Client: The target is a predicted 3'-5' exonuclease PolB-like domain-containing protein from Nitrospirales.

Target sequence: MKVVLDIETVQAPREEWARLAGKLPSRGESEPLGEGYDLFSAGAAEAERRAEDDQYAKSAFDATYSQIVCIGLLEFSDQLEPRGAVAWYGGDERELLRQFWSRLAQNRPSLFITHNGLGFDLPFMKKRSIIHQVKPSS

Starting minibinder: DDDDDDDYAVVDVDDNGSIVVRFSNGRPVPPLPPSELPQLRPPLEALFEFKRLIRNLYRRHFRRRHRRRR

Structure prediction before any mutation:
């Protein structure tokens, strides 16, 4: 069996990401008192905010901070004749992953066809499966 | 005798539109035989149509789940 695979993911809310990443400023640090009219401090704070915004934007592609909301699978014969389409969405990410791996275990693909799936979809699904303790195949 | 022996290949379209082929062990692969490239065109065309479809499924699901909080 040969398959087309694609996923959709959702990023954690900014506040949850910051908590997981340890990006919220520690109030126990030796920070200046709240008199923020030092121009060097204002410029440094703006640069740090931009760096944090960039880090948050990148977290959308990181399986630690994002989760799968839809898994789509197009199934083809070994002769690339269409056999079906399946989509898992809604509900619990663990259940989506369990159903996906269970489908593949019934008919193991010899070929995956993806768009950036080597760098994103496949590693993302494997990492989320580890987080949920779901066995990729059995 | 382990799952590590289950080999598969990946045909991947990168952001530049280039086709990359990898085996499950991550080794570089020889180029696809020219006779196989035309056979891949229908599923590659289906891939991009399918990406739009599953994105639409996510948007419908997310909007329904988001409304639960009202």
């Amino acid at each position: 069996m040969k398959v087309v695979l694609d996923i959709e993911t959702v990023q954690a809310p900014r506040e949850e990401w910051a908590r997981l990443a340890g990006k919220l400023p520690s109030r126990g640090e030796s920070e200046p008192l709240g008199e923020g009219y030092d121009l060097f401090s204002a410029g440094a704070a703006e640069a740090e905010r931009r760096a944090e915004d960039d880090q948050y934007a990148k977290s959308a592609f990181d399986a630690t901070y994002s989760q799968i909301v839809c898994i789509g699978l197009l199934e083809f014969s070994d002769q690339l004749e269409p056999r079906g389409a399946v989509a898992w969405y809604g509900g619990d990410e663990r259940e989506l992953l369990r159903q996906f791996w269970s489908r593949l275990a019934q008919n193991r693909p010899s070929l995956f066809i993806t768009h950036n799936g080597l760098g994103f979809d496949l590693p993302f699904m494997k990492k989320r499966s580890i987080i949920h303790q779901v066995k990729p195949s059995s | 005798d382990d799952d590590d022996d289950d080999d598969y290949a990946v045909v991947d379209v990168d952001d530049n539109g280039s086709i990359v082929v990898r085996f499950s062990n991550g080794r570089p692969v020889p180029p696809l035989p020219p006779s196989e490239l035309p056979q891949l065109r229908p599923p590659l065309e289906a891939l991009f149509e399918f990406k739009r479809l599953i994105r639409n499924l996510y948007r419908r699901h997310f909007r329904r789940r988001h409304r639960r909080r009202r």

Consultant: All structures and binding effects here are computed by a model, not measured.

Client: The first step mutates the binder from K to R at position 51 and R to V at position 68. Helical K51 lies against target H115 and forms a salt bridge with target D6; loop residue R68 has no stable contact.

Consultant: Predicted binding is essentially unchanged, so the starting design stays. The model cannot place this variant reliably, which leaves its contacts unknown.

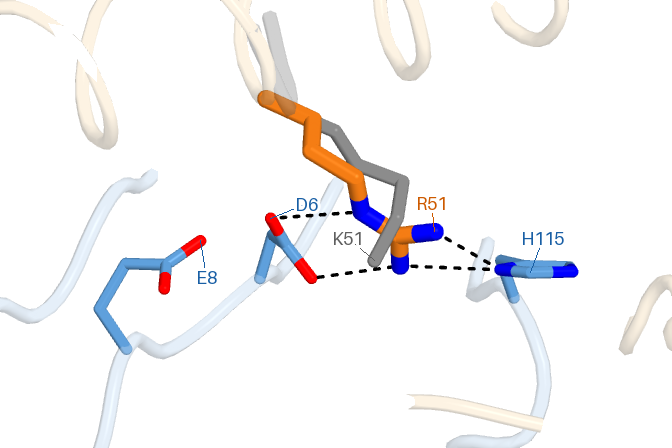
K to R at position 51, with the old side chain gray, the new one orange, and target D6, E8 and H115 blue. Throughout, dashed lines are the polar contacts of just the one model drawn; the text counts only contacts that most of the models share.

Client: What about A to V at position 9, P to E at 42 and R to V at 68? A9, in the first strand, makes backbone hydrogen bonds with target S110 and F112. The others have no lasting partner.

Consultant: Predicted binding is greatly improved, making this the best design so far. V9 keeps the bond to F112 and adds side-chain contact with target L111, while E42 and V68 stay unengaged. Valine suits strands and hydrophobic neighbors, a plausible explanation, though no mutation is tested alone.

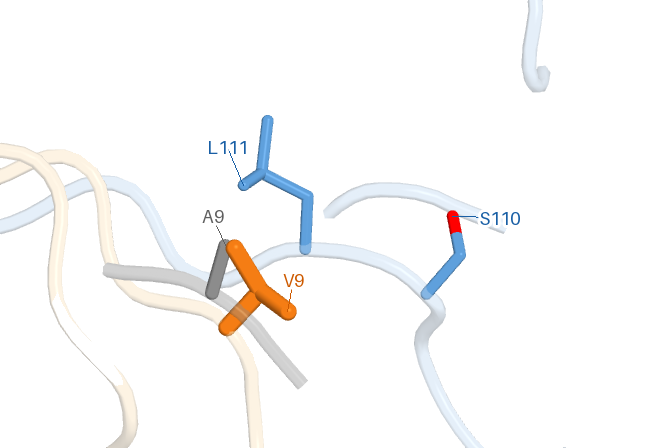
A to V at position 9, beside target S110 and L111.

Client: Next come V to D at position 13 and F to L at 50. V13 pairs its backbone with target T114 and N116 and touches H115. F50, on the helix, covers target G72, L73 and L74.

Consultant: This scores far below the best design so far and is dropped. No trustworthy binding mode emerges. Aspartate is a poor strand former and might upset the pairing, but that is conjecture.

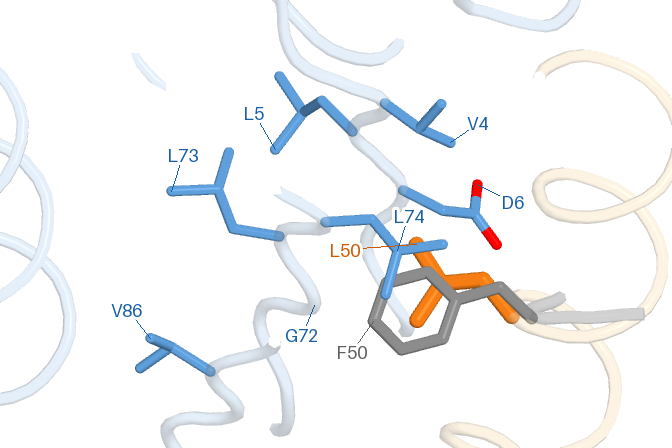
F to L at position 50, near target V4, D6, G72 and L74.

Client: And V to A at position 9 with I to T at 54? V9 touches target L111, and helical I54 rests against target E8 and C70.

Consultant: The pair is predicted to destabilize the complex strongly and is discarded. A9 loses L111, and T54 only grazes target D6 and E8. Both remove hydrophobic surface, so either could be responsible.

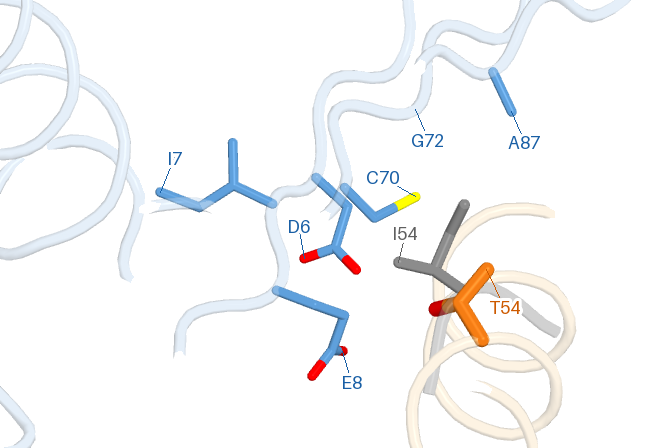
T replacing I at position 54, near target D6, E8 and C70.

Client: Suppose we change V to L at position 9, against target L111, and R to Y at 55, a helix position that just brushes target E8.

Consultant: Predicted binding is about the same, so neither is adopted. L9 preserves the L111 contact, and Y55 remains marginal. Position 9 seems to accept either branched hydrophobic residue.

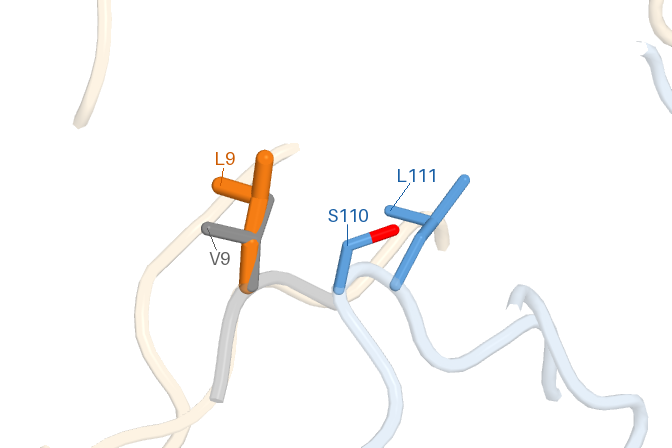
V to L at position 9, beside target S110 and L111.

Client: How about Q to I at position 39 and K to E at 51? Helical Q39 hardly reaches target L80, while K51 has its salt bridge with target D6.

Consultant: Predicted binding is sharply reduced, and both are left out. I39 settles against L80 and E51 hydrogen bonds to target H115, but E51 also puts a negative charge beside D6. That repulsion is the likeliest cause.

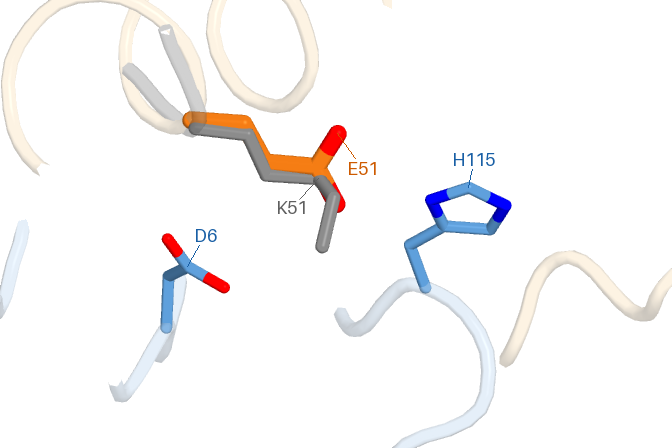
K to E at position 51, with target D6 and H115.

Client: Now take V to W at position 13, in the strand beside target H115, and Q to M at 39, at the fringe of target L80.

Consultant: It scores far below the best design so far, which stands. The placement is too uncertain to read contacts from. Tryptophan may be too bulky for this strand position.

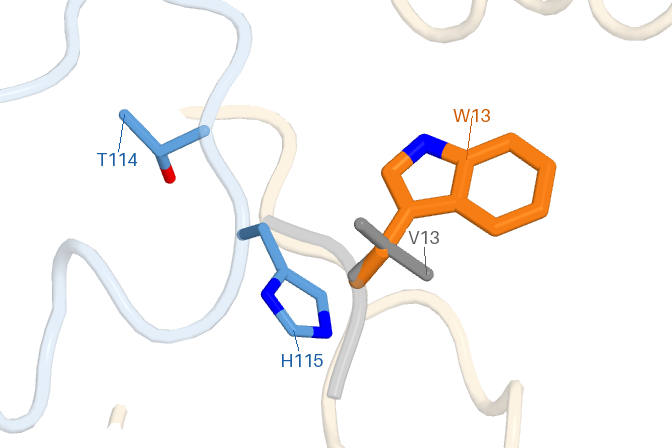
V to W at position 13, by target T114 and H115.

Client: What happens with I to L at position 54 and H to P at 66? I54 contacts target E8 and C70, and H66, in the tail, holds nothing consistently.

Consultant: These are predicted to stabilize the complex, and both are carried forward. L54 keeps those neighbors and adds target D6 and G72; P66 has no stable contact at this stage. Leucine favors helices and probably fits this patch better, although proline could also help by stiffening the tail.

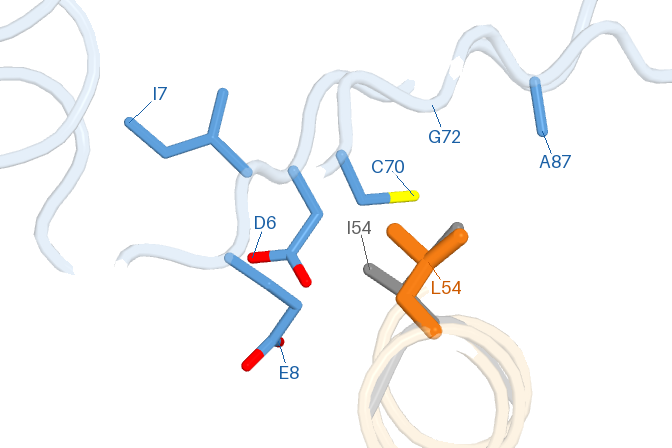
I to L at position 54, among target D6, E8, C70 and G72.

Client: This step has D to N at position 12, D to M at 14 and R to F at 22, all in strands. D12 hydrogen bonds to target T114 and the backbone of N116, G117 and L118. D14 skims target H115 and N116, and R22 leans on L118.

Consultant: Predicted binding is much reduced, so none is kept. N12 loses the bond to the N116 backbone, while M14 and F22 touch what their predecessors did. A charged carboxylate may suit this backbone cradle better than an amide, but the other mutations could contribute.

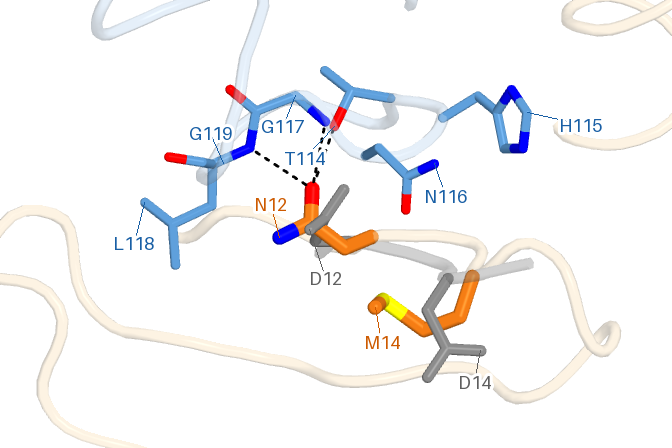
D to N at position 12 and D to M at 14, along target T114 to G119.

Client: Consider F to L at position 50 with K to R at 51. F50 covers target G72 to L74, and K51 meets target D6 and H115.

Consultant: The pair scores above the best design so far and replaces it. L50 gives up L73 but reaches target V4, L5 and D6. R51 stays against D6 and H115, without the salt bridge. Since arginine made little difference earlier, leucine's fit may matter more. This also casts suspicion on D13 in the earlier variant containing L50, though the backgrounds differ.

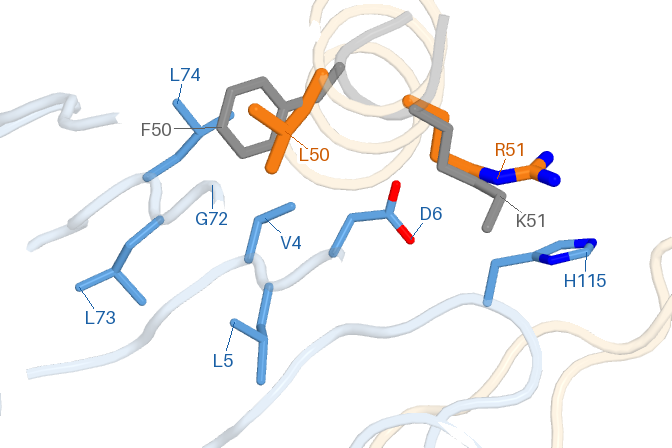
F to L at position 50 and K to R at 51, near target V4, D6, L74 and H115.

Client: Then V to N at position 9 and F to I at 62? V9 touches target L111, and F62, just past the helix, now nestles among target V69, C70, Y89 and G90.

Consultant: They are predicted to destabilize the complex considerably and are set aside. N9 keeps the backbone bonds but loses L111, and I62 retains only V69. Lost nonpolar contact at either site could explain it.

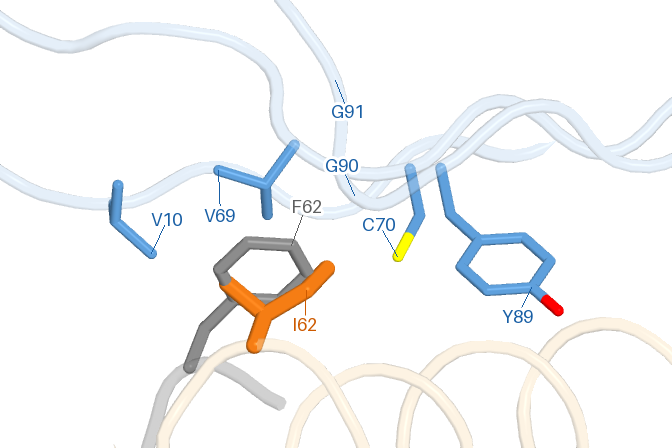
F to I at position 62, near target V69, C70, Y89 and G90.

Client: What of Y to L at position 58 and R to Y at both 69 and 70? Helical Y58 touches target V10. In the tail, R69 grazes target F61, while R70 forms salt bridges with target D6 and D121, bonds to the I7 backbone and touches F120.

Consultant: Predicted binding is reduced, so we keep the best design so far. L58 makes only glancing contacts, and Y69 none that persist. Y70 lies against F61 and F120, but aromatic contact probably cannot make up for the lost charge pairing.

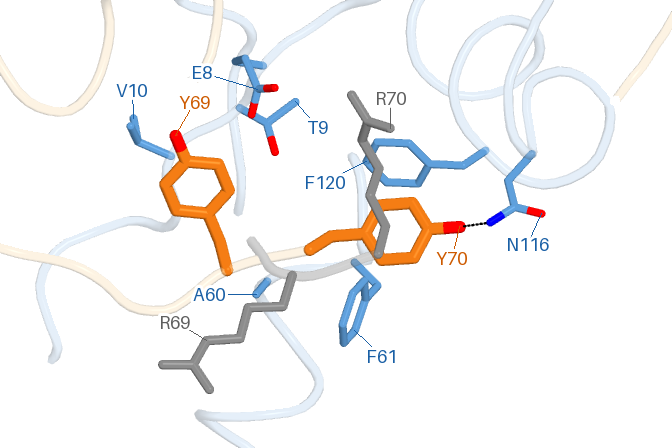
R to Y at positions 69 and 70, near target E8, F61 and F120.

Client: Next are L to W at position 50 and L to I at 54. L50 touches target V4 to D6, G72 and L74; L54 spans target D6 to E8 and C70 to G72.

Consultant: This variant scores far below and is not kept. W50 bonds to the G72 backbone and shifts toward target A85 to A87, leaving V4 to D6. I54 loses D6, I7 and I71. Leucines appear to bridge the neighboring target strands better.

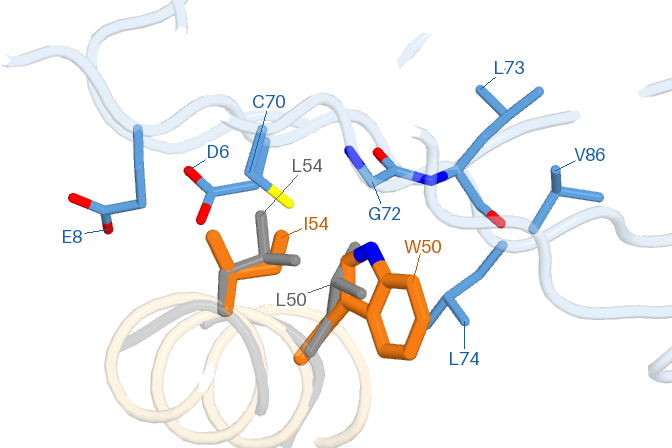
L to W at position 50 and L to I at 54, near target D6, C70, G72 and V86.

Client: And L to R at position 54, in that same patch, with L to Q at 57, where the helix meets target Y89?

Consultant: Predicted binding is heavily reduced, and the leucines stay. R54 gains a salt bridge with target D6 and a bond to the I7 backbone, but loses I71 and G72. Q57 lets go of Y89. The new polar bonds apparently fail to repay the lost hydrophobic packing.

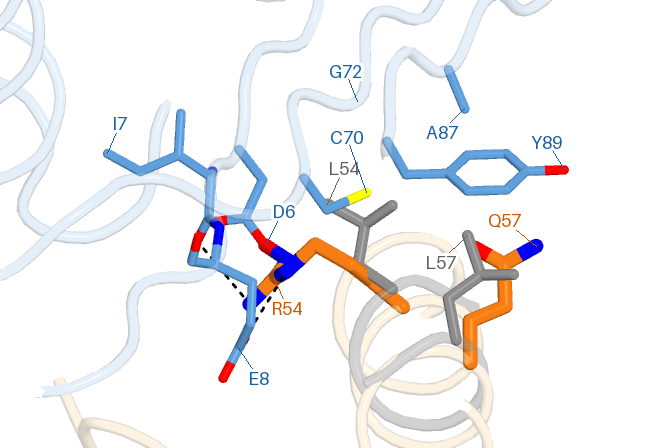
L to R at position 54 and L to Q at 57, with target D6, I7, C70 and Y89.

Client: How do V to A at position 10 and E to R at 42 fare? The binder's strand residue V10 sits against target L118 and L122, and helical E42 scarcely meets target P82.

Consultant: They score far below the best design so far and are dropped. R42 gains contact with target F76 and a salt bridge with E81. A10 touches target F112 and L118 but no longer L122, so an underfilled hydrophobic site may outweigh those gains.

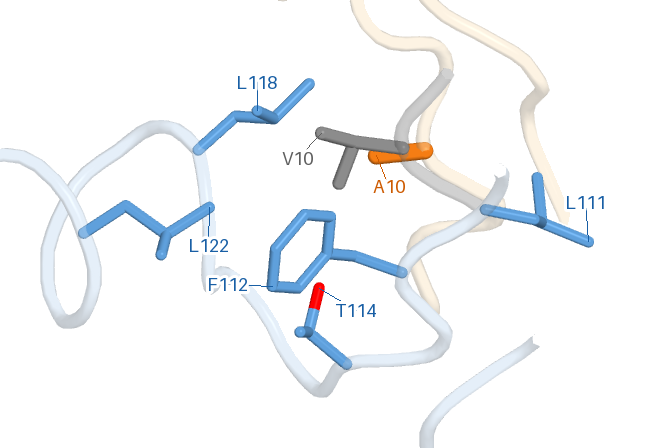
V to A at position 10, among target F112, L118 and L122.

Client: What about V to Y at position 13 and R to H at 65? V13 pairs with target T114 and N116 beside H115. R65, in the tail, touches target V10 and hydrogen bonds to Q67.

Consultant: A large destabilization is predicted, so neither is retained. Y13 keeps valine's contacts, while H65 loses the Q67 bond, which may matter. Every replacement of V13 has accompanied a large drop, though always alongside another mutation.

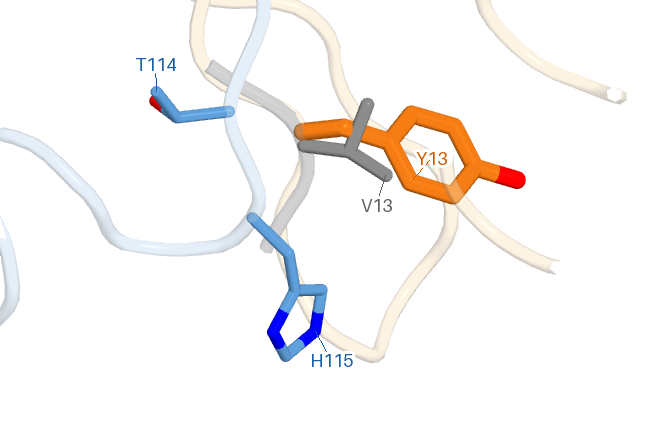
V to Y at position 13, by target T114 and H115.

Client: Now S to G at position 24, in a loop, and P to E at 38, in the helix. Neither has a steady target partner.

Consultant: Predicted binding is improved, and this becomes the best design so far. G24 only brushes target K126, and E38 makes no lasting contact. Binder L40 and L44 gain contact with target L80 and I113 respectively, while P43 loses L80. Removing proline may let the helix settle, but direct contacts don't explain the gain.

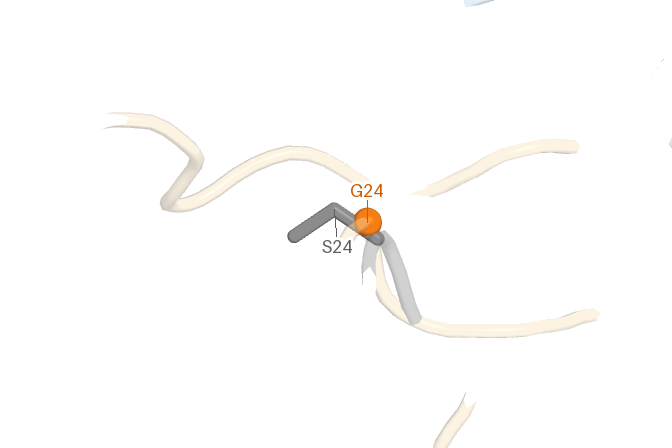
S to G at position 24, with no target residue close enough to draw.

Client: And S to A at position 35 with R to A at 55? Both are helical; S35 has no stable contact, and R55 grazes target E8.

Consultant: Predicted binding is effectively unchanged, so neither is adopted. A35 stays unengaged and A55 marginal. With tyrosine also tolerated, position 55 seems to contribute little.

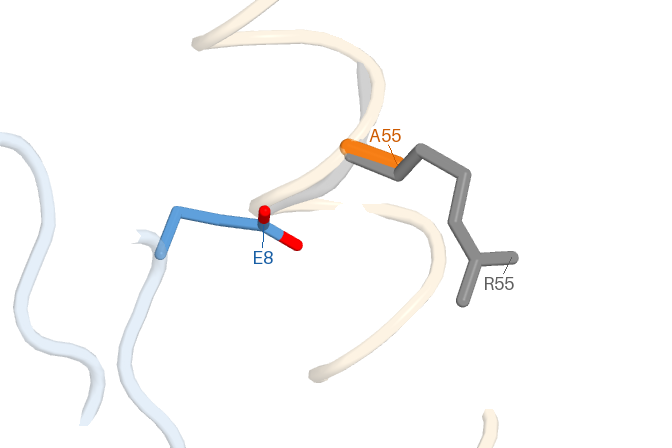
R to A at position 55, near target E8.

Client: Which design is best overall?

Consultant: The one that gained G24 and E38, which also carries V9, E42, L50, R51, L54, P66 and V68. It scores far above the start, with a confidently predicted interface.

Final sequence: DDDDDDDYVVVDVDDNGSIVVRFGNGRPVPPLPPSELEQLREPLEALFELRRLLRNLYRRHFRRRPRVRR

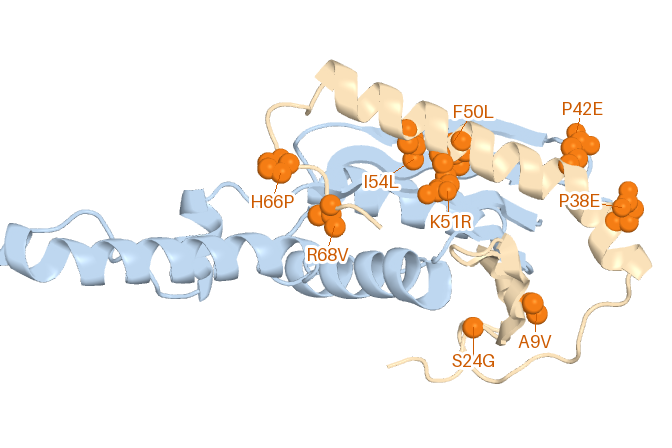
The final complex, with the target pale blue, the binder pale orange and side chains that differ from the start as orange spheres.

Client: So what does this target want from a binder?

Consultant: The predictions favor a strand, positions 9 to 13, paired with target S110 to N116. It works best with valine or leucine at 9 against L111, valine at 10 against L118 and L122, aspartate at 12 for the backbone cradle, and valine at 13.

On the helix, they favor leucines at 50 and 54 across the target's strands, leucine at 57 against Y89, and a positive residue at 51 near target D6. Beyond it, F62 meets target V69 and Y89, P66 and V68 end up pairing with the target's Q11 and T9 backbone, and R70 bridges target D6 and D121.

The modelled results argue against negative charge at 51, tryptophan at 50, polar residues at 54 and 57, shrinking 9 or 10, and replacing V13 or R70. Because the mutations come in groups, each of these preferences is an inference.